# Reshaping a minibinder for a DUF4375 protein

The starting design is a 70-residue helical minibinder that lies against its target, a DUF4375 domain-containing protein from Bacillaceae, mainly through its fourth helix. All structures and binding effects here are computed, so experiments might show something different.

Target sequence: MENKYGKKVTPVHKFMRYFIDHNKNIPLQKLIDKKYDHSLFRPLLAETEDYVLQHISYIHAGSFVTYLIDTYGLDKFEQLYNKSEPENRLTEIYGMTTVELENEWIQYIKKNITFTSDDRLELDSFYIINSEIDSIDPEIFEKE

Starting binder: MSRSREEVIEDLEDDFRNIHRSLFGSEPSDDEIEEFKSLVEDVFDNDPELINDPDDLGHRVSLIFALVMF

This is the structural model for those sequences.
Amino acid sequence: MENKYGKKVTPVHKFMRYFIDHNKNIPLQKLIDKKYDHSLFRPLLAETEDYVLQHISYIHAGSFVTYLIDTYGLDKFEQLYNKSEPENRLTEIYGMTTVELENEWIQYIKKNITFTSDDRLELDSFYIINSEIDSIDPEIFEKE
Amino acid sequence: MSRSREEVIEDLEDDFRNIHRSLFGSEPSDDEIEEFKSLVEDVFDNDPELINDPDDLGHRVSLIFALVMF
Repeated sequence: MENKYGKKVTPVHKFMRYFIDHNKNIPLQKLIDKKYDHSLFRPLLAETEDYVLQHISYIHAGSFVTYLIDTYGLDKFEQLYNKSEPENRLTEIYGMTTVELENEWIQYIKKNITFTSDDRLELDSFYIINSEIDSIDPEIFEKE
Repeated sequence: MSRSREEVIEDLEDDFRNIHRSLFGSEPSDDEIEEFKSLVEDVFDNDPELINDPDDLGHRVSLIFALVMF
């Protein structure tokens, strides 16, 4: 079964809610830190092999980017990727620390994303049958 | 050893297709591919030295992937 259900934007926040509920949300500081970029995203190198981590990392990024655009607008988000060192610019552009932005994003997901028992069963069959999330090094999910 | 901008964008397109298949089980649309390429070209136009900085390139491209896919 594919993880796509025809609703890219809406499914991304439901996947993110699932990660939060299972304590499998990656800290925002790691998502934006260039030292983790190769291990989480690897956009330039097809070298190997943690496709599960890459999969969930892009879902995290998609949820966060969608949140930023919907909440603060596309113009601010374009400033983020149009200049070097995006990790240093998040606070400059949005006026909030990384921790404050993370808390705001996570609370938005918890508060506004409807997550039914049917949603849980669907995503459980996607991830629990495959054991994919549980195979990821638990240190990835720890704050630094 | 240096790679052309076109070669880099072609490699990034392959990455985008692979990631899109992993996430959604389908190919990105032609419109998504064209949007991705246009955004990367704009980034290179504004920062020509980026092609020589793979860590910063990776960061910025990951944001572009997230924007285009979601």

Binder L63, I64 and L67 gather around target Y81, while binder I19, L23, F65, M69 and F70 meet target Y58. Below, swaps always refer to the binder, and target residues are marked as such. Each step is compared with the running best.

## N18Q and H59I

Q: N18 in helix 1 has no steady partner. H59 in helix 4 hydrogen-bonds to the target's I32 backbone and touches its K34, P86 and E87. Do N18Q and H59I do anything to predicted binding?

A: Yes, they strengthen it, and both carry forward. Q18 hydrogen-bonds to target Q54, perhaps thanks to its longer reach. I59 lies against target I32, K34, D37 and P86.

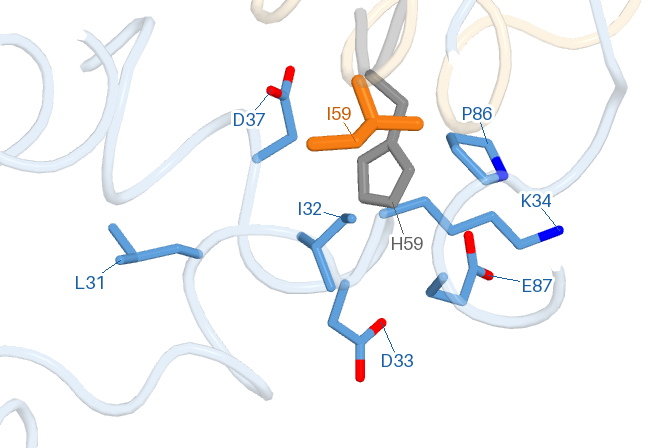
H59I near target I32, K34 and P86, with the old side chain gray, the new one orange and target residues blue. These views use one predicted model apiece and draw its polar contacts as dashes; the text counts only contacts that most of the models share.

## E32S, V43S, M69L and F70S

Q: E32 pairs with target K7, V43 touches target Y81, and M69 and F70 meet target Y58. With E32S, V43S, M69L and F70S, would predicted binding stay the same?

A: No, it would drop sharply. The binder shifts, and of these residues only S43 keeps a steady contact. Losing a salt bridge and nonpolar cover together probably explains it.

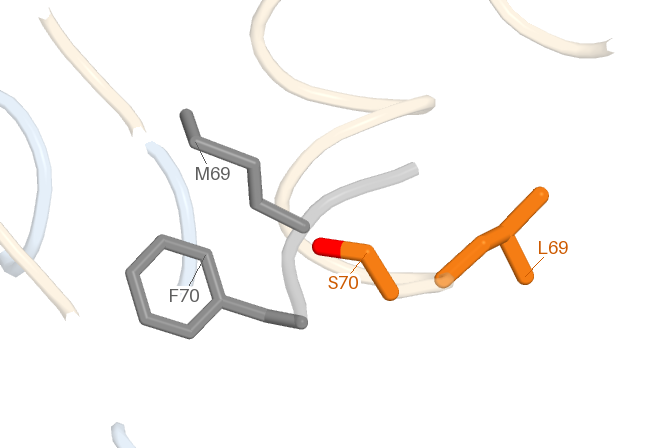
F70S and M69L, with the old binder laid onto the new pose and no target residue near enough to draw.

## D15Q, I19V, L23M and G58Y

Q: D15 grazes target R42, G58 bonds to it through the backbone, and I19 and L23 rest on target Y58. What happens to predicted affinity with D15Q, I19V, L23M and G58Y?

A: It rises, and all are kept. Q15 hydrogen-bonds to target R42, V19 holds its contact, and M23 also reaches target I59. Binder Y58 covers target H38, R42 and L45, plausibly filling space that glycine left empty.

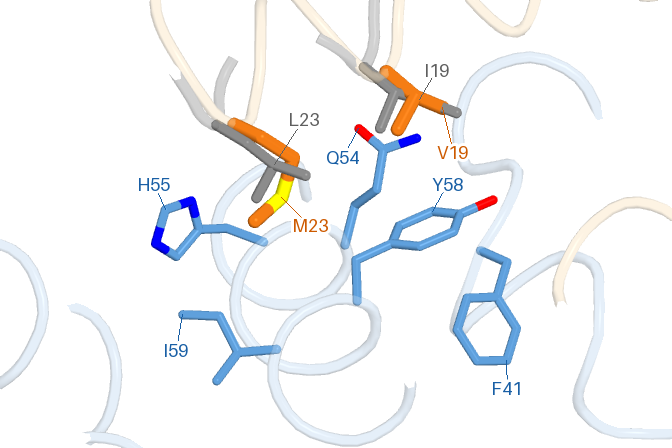
L23M and I19V beside target H55, Y58 and I59.

## F24E and D42T

Q: F24 brushes target K8 and T10, and D42 brushes target N82. Do F24E and D42T affect modelled binding?

A: Yes, they weaken it greatly. Both positions remain marginal, so their own contacts explain little, though binder Q15 and V43 lose their partners.

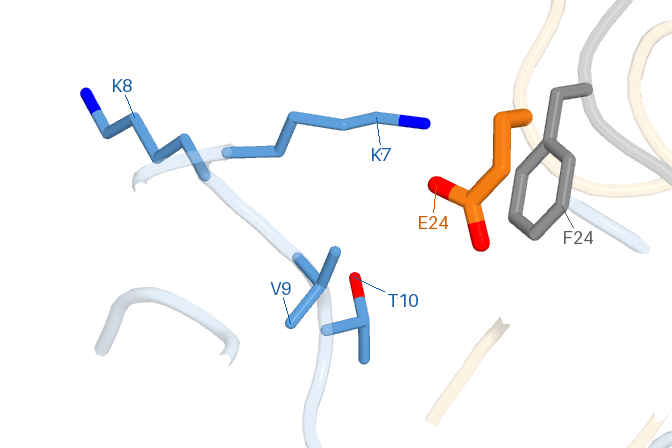
F24E beside target K8, V9 and T10.

## E32D and L39Y

Q: In helix 2, E32 currently lacks a steady partner and L39 skims target Y81. Would E32D and L39Y leave predicted binding unchanged?

A: No, it would fall steeply. D32 pairs with target K7 and Y39 settles on target Y81, but bonds to target R42 and Q54 are lost, possibly outweighing those gains.

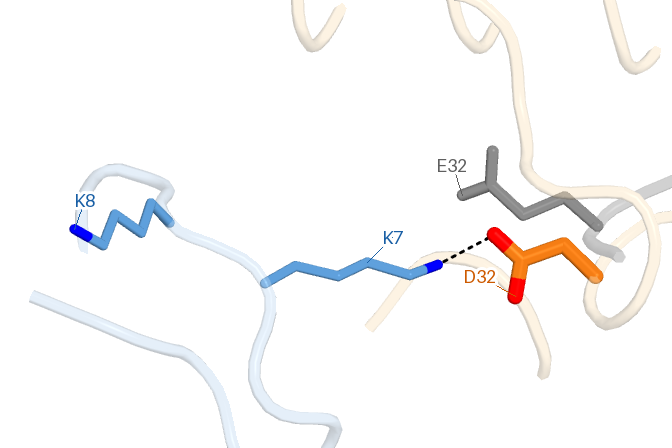
E32D near target K7 and K8.

## Q18Y, D56S and S62A

Q: Q18 bonds to target Q54, D56 pairs with target R89, and S62 bonds to target R42. Where does computed affinity go with Q18Y, D56S and S62A?

A: It falls. Y18 touches target L45, S56 bonds to target K34, and A62 meets target F41. These seem poor substitutes for the earlier polar links.

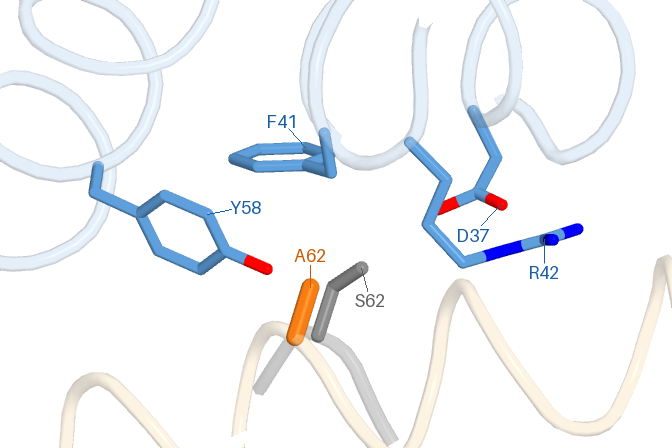
S62A among target D37, F41 and R42.

## Q18P, R60M and L63I

Q: Q18 bonds to target Q54, R60 bonds to the target's Y81 and K83 backbone, and L63 nestles among target F77, L80 and Y81. Do Q18P, R60M and L63I change predicted binding?

A: Yes, they weaken it severely. P18 has no partner, M60 offers only nonpolar contact, and I63 hardly reaches the target. Proline may also strain helix 1.

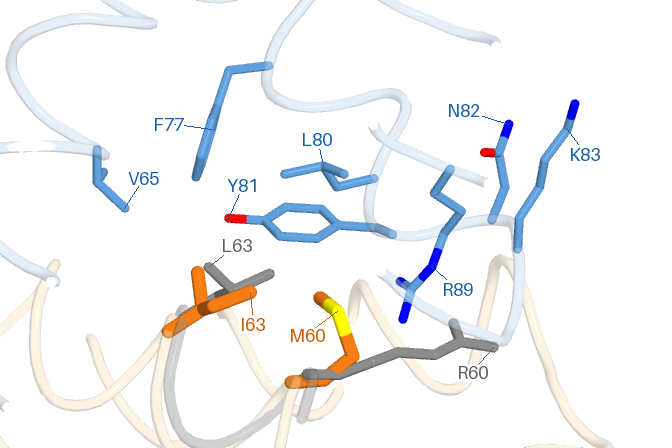
R60M and L63I near target F77, L80 and Y81.

## E35V, N46T and D56A

Q: E35 has no steady partner, N46 bonds to target N82, and D56 pairs with target R89. Would modelled binding hold with E35V, N46T and D56A?

A: No, it would decrease greatly. V35 touches target Y5 and T46 touches target N82, but the hydrogen bond and salt bridge are gone, a likely cost.

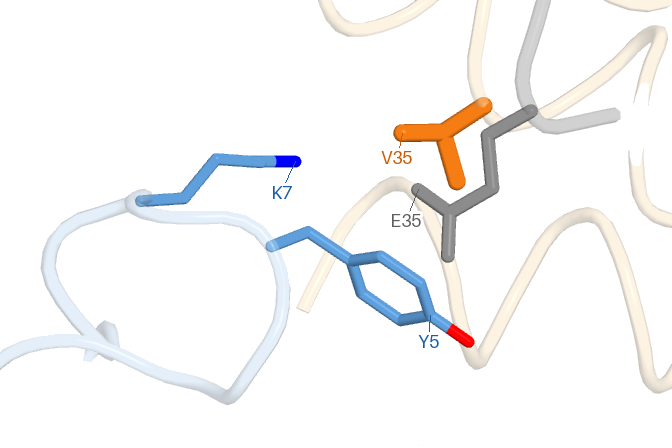
E35V beside target Y5 and K7.

## D47L and M69W

Q: Loop residue D47 touches target S84, and M69 leans on target Y58. How does predicted affinity respond to D47L and M69W?

A: It plunges, and no reliable arrangement emerges. Tryptophan may be too bulky here, but there are no contacts to check.

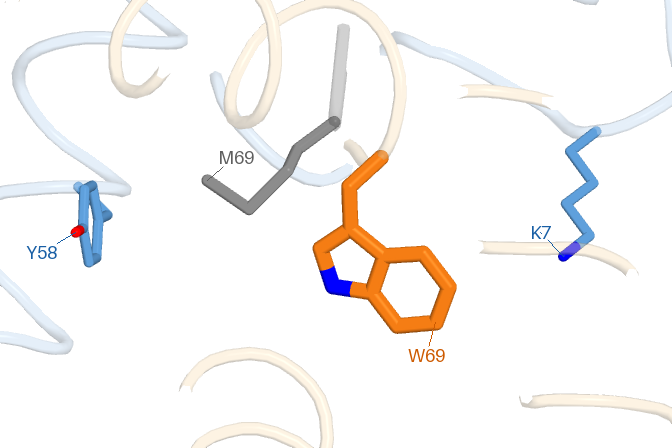
M69W near target K7 and Y58.

## F24E, E32W and L39R

Q: F24 grazes target K8 and T10, E32 is unpartnered, and L39 grazes target Y81. Do F24E, E32W and L39R do anything to predicted binding?

A: Not really, and the running best stands. E24 bonds to target T10, W32 covers target N3, Y5 and K7, and R39 pairs with target E78. Lost contacts at target N82 and S84 may cancel the gains. F24E is evidently tolerable in some company.

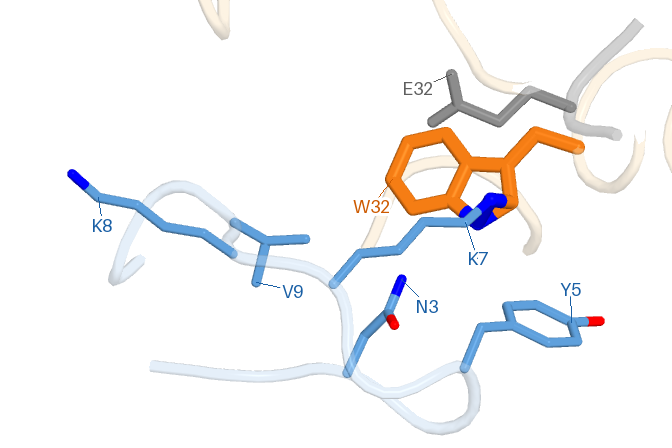
E32W against target N3, Y5 and K7.

## R60E and F70L

Q: R60 bonds to the target backbone near the like-charged target R89, and terminal F70 covers target V12 and G62. Would R60E and F70L leave expected binding the same?

A: No, it would drop sharply, with no trustworthy placement. Glutamate cannot donate arginine's hydrogen bonds and leucine covers less surface, so either could contribute.

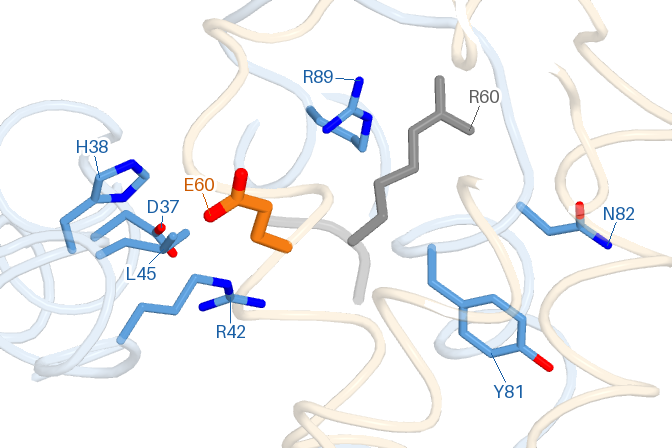
R60E with target Y81, N82 and R89, the variant laid onto the earlier pose.

## L57I and F70R

Q: L57 has no steady target contact, while F70 covers target V12 and G62. What do L57I and F70R do to predicted affinity?

A: It falls steeply, and the pose becomes uncertain. A charge probably suits this nonpolar patch poorly, although L57I cannot be cleared.

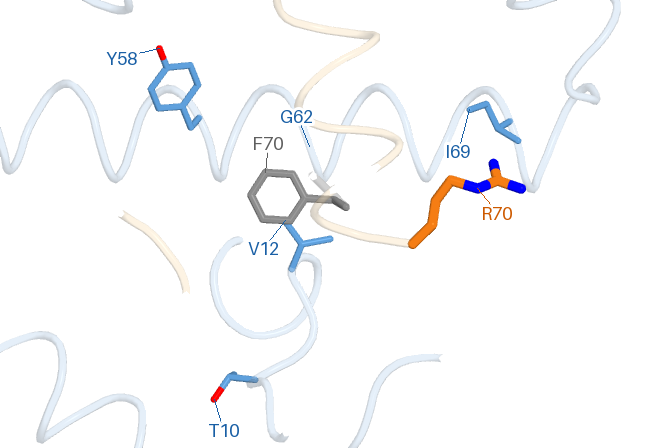
F70R near target V12, Y58 and G62.

## M23L and Y58G

Q: M23 touches target H55, Y58 and I59, and binder Y58 covers target H38, R42 and L45. Do M23L and Y58G alter modelled binding?

A: Yes, they weaken it. L23 misses target I59, and G58 keeps only the backbone bond. This partial reversal suggests that at least one of the larger side chains helps.

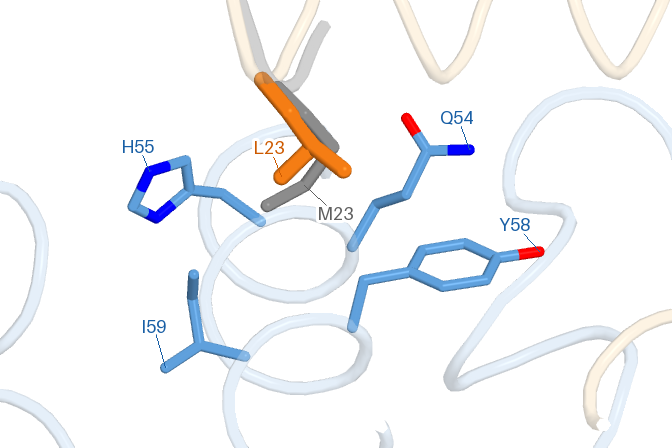
M23L beside target H55, Y58 and I59.

## S26E, I59F and S62N

Q: Loop residue S26 is unpartnered, binder I59 touches target K34, and S62 bonds to target R42. With S26E, I59F and S62N, would predicted binding stay the same?

A: No, it would increase, making this the running best. E26 only brushes target K7, but F59 reaches nonpolar target I32 and L80. N62 bonds to both target D37 and R42, likely because its amide can donate and accept hydrogen bonds.

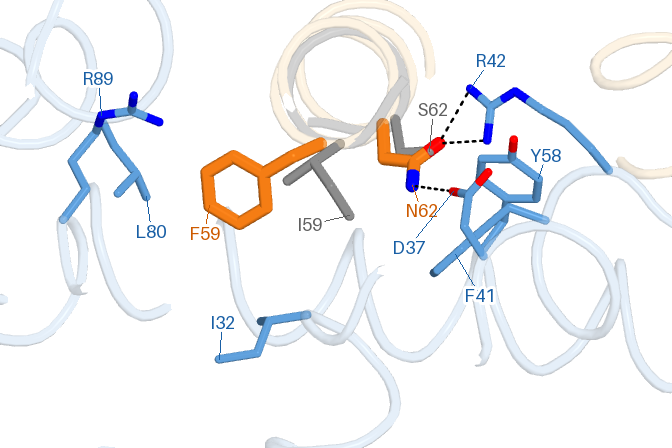
S62N and I59F with target I32, D37, R42 and L80.

## V19P, M23K, D42P and I64F

Q: V19 and M23 rest on target Y58, D42 skims target N82, and I64 meets target Y81. What happens to computed affinity with V19P, M23K, D42P and I64F?

A: It falls greatly, leaving no dependable pose. Prolines inside helices are plausible culprits, as is a charge at position 23.

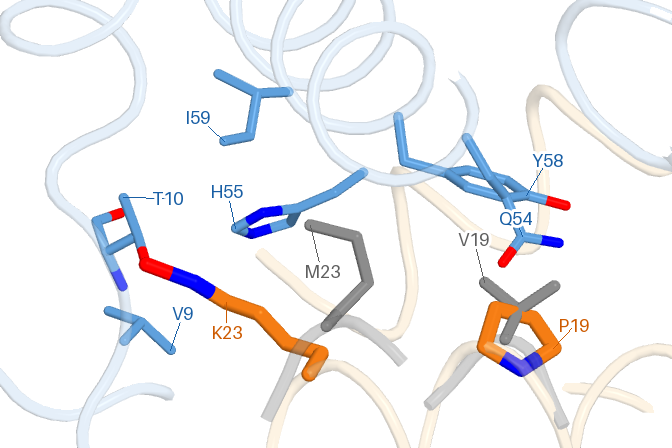
M23K and V19P near target H55, Y58 and I59.

## R60S and N62I

Q: R60 bonds to the target's Y81 and K83 backbone, and N62 links target D37 and R42. Do R60S and N62I matter to predicted binding?

A: Yes, they weaken it. S60 keeps only the bond to target Y81, and I62 only the contact with target F41. The thinner polar network is the likely cause.

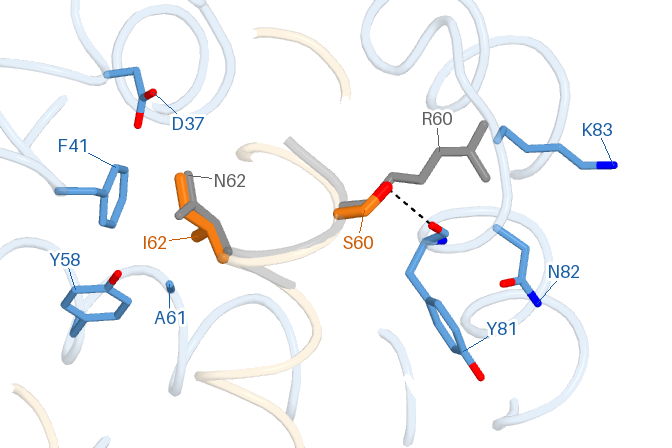
R60S and N62I near target D37, F41 and Y81.

## Q18A and R60V

Q: Q18 bonds to target Q54, and R60 to the backbone around target Y81. Would predicted binding be unchanged by Q18A and R60V?

A: No, it would decrease. A18 loses contact, V60 merely touches target Y81, and the binder shifts, perhaps because neither side chain can hydrogen-bond.

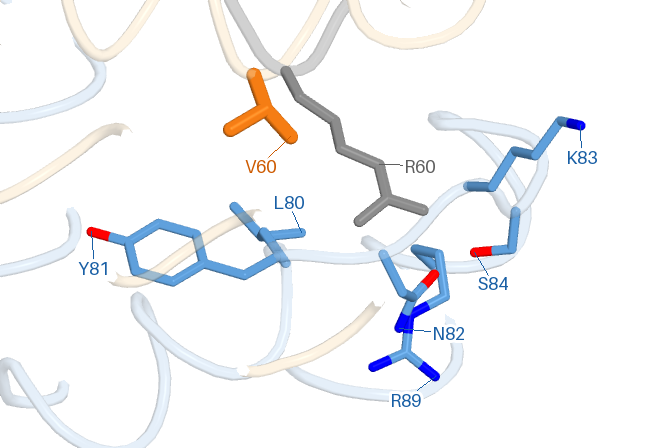
R60V beside target Y81, N82 and K83.

## M23R, E26R, Y58F and F65V

Q: M23 and F65 touch target Y58, E26 brushes target K7, and binder Y58 lies on target D37 and R42. How does expected affinity fare with M23R, E26R, Y58F and F65V?

A: It drops sharply, with no credible placement. Added positive charge and reduced packing around target Y58 are possible reasons.

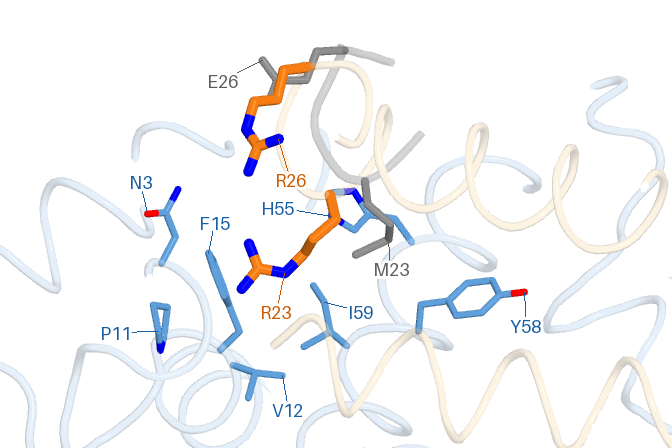
M23R and E26R near target H55, Y58 and I59.

## D31E, E35N and D47F

Q: D31 touches target Y5, E35 bonds to target K4 and Y5, and D47 grazes target S84. Do D31E, E35N and D47F affect predicted binding?

A: Yes, they weaken it greatly, and the pose is unresolved. Losing the salt bridge to target K4 may matter, though no contacts confirm this.

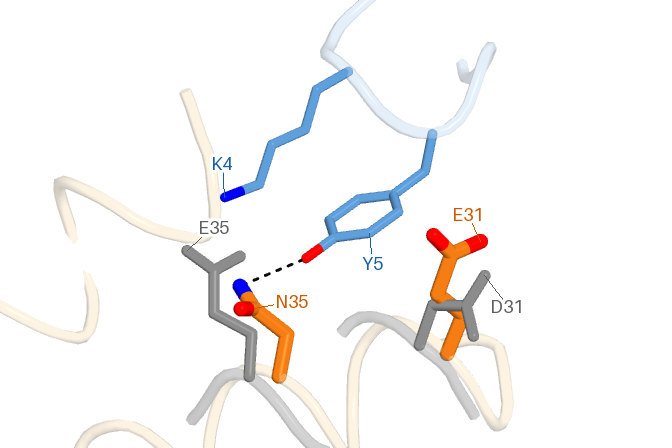
E35N and D31E beside target K4 and Y5.

## The overall best

The design from the S26E, I59F and S62N step is best overall. It is predicted to bind far better than the start, with a confidently modelled interface.

Final binder: MSRSREEVIEDLEDQFRQVHRSMFGEEPSDDEIEEFKSLVEDVFDNDPELINDPDDLYFRVNLIFALVMF

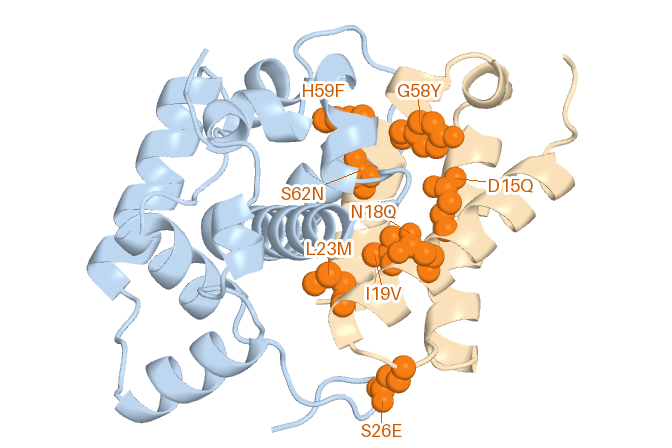
The final complex, with the target pale blue, the binder pale orange and side chains changed from the start as orange spheres.

## What this target wants

Swaps always came in groups, so preferences at single positions are inferences.

The predictions favor nonpolar binder side chains over two patches. V19, M23, F65, M69 and F70 surround target Y58, while F59, L63, I64 and L67 cover the region of target I32, F77, L80 and Y81. Binder Y58 adds a broad ring against target R42.

Around these patches, they favor well-matched polar groups: binder Q15 and N62 for target R42, Q18 for target Q54, R60 for the backbone near target Y81, and acidic E35 and D56 for target K4 and R89.

They disfavor designs with prolines in helices, a positive charge at binder position 23, replacements for R60 or F70, or greasy residues in place of hydrogen-bonding ones. A new contact is also worth little if established ones are lost elsewhere.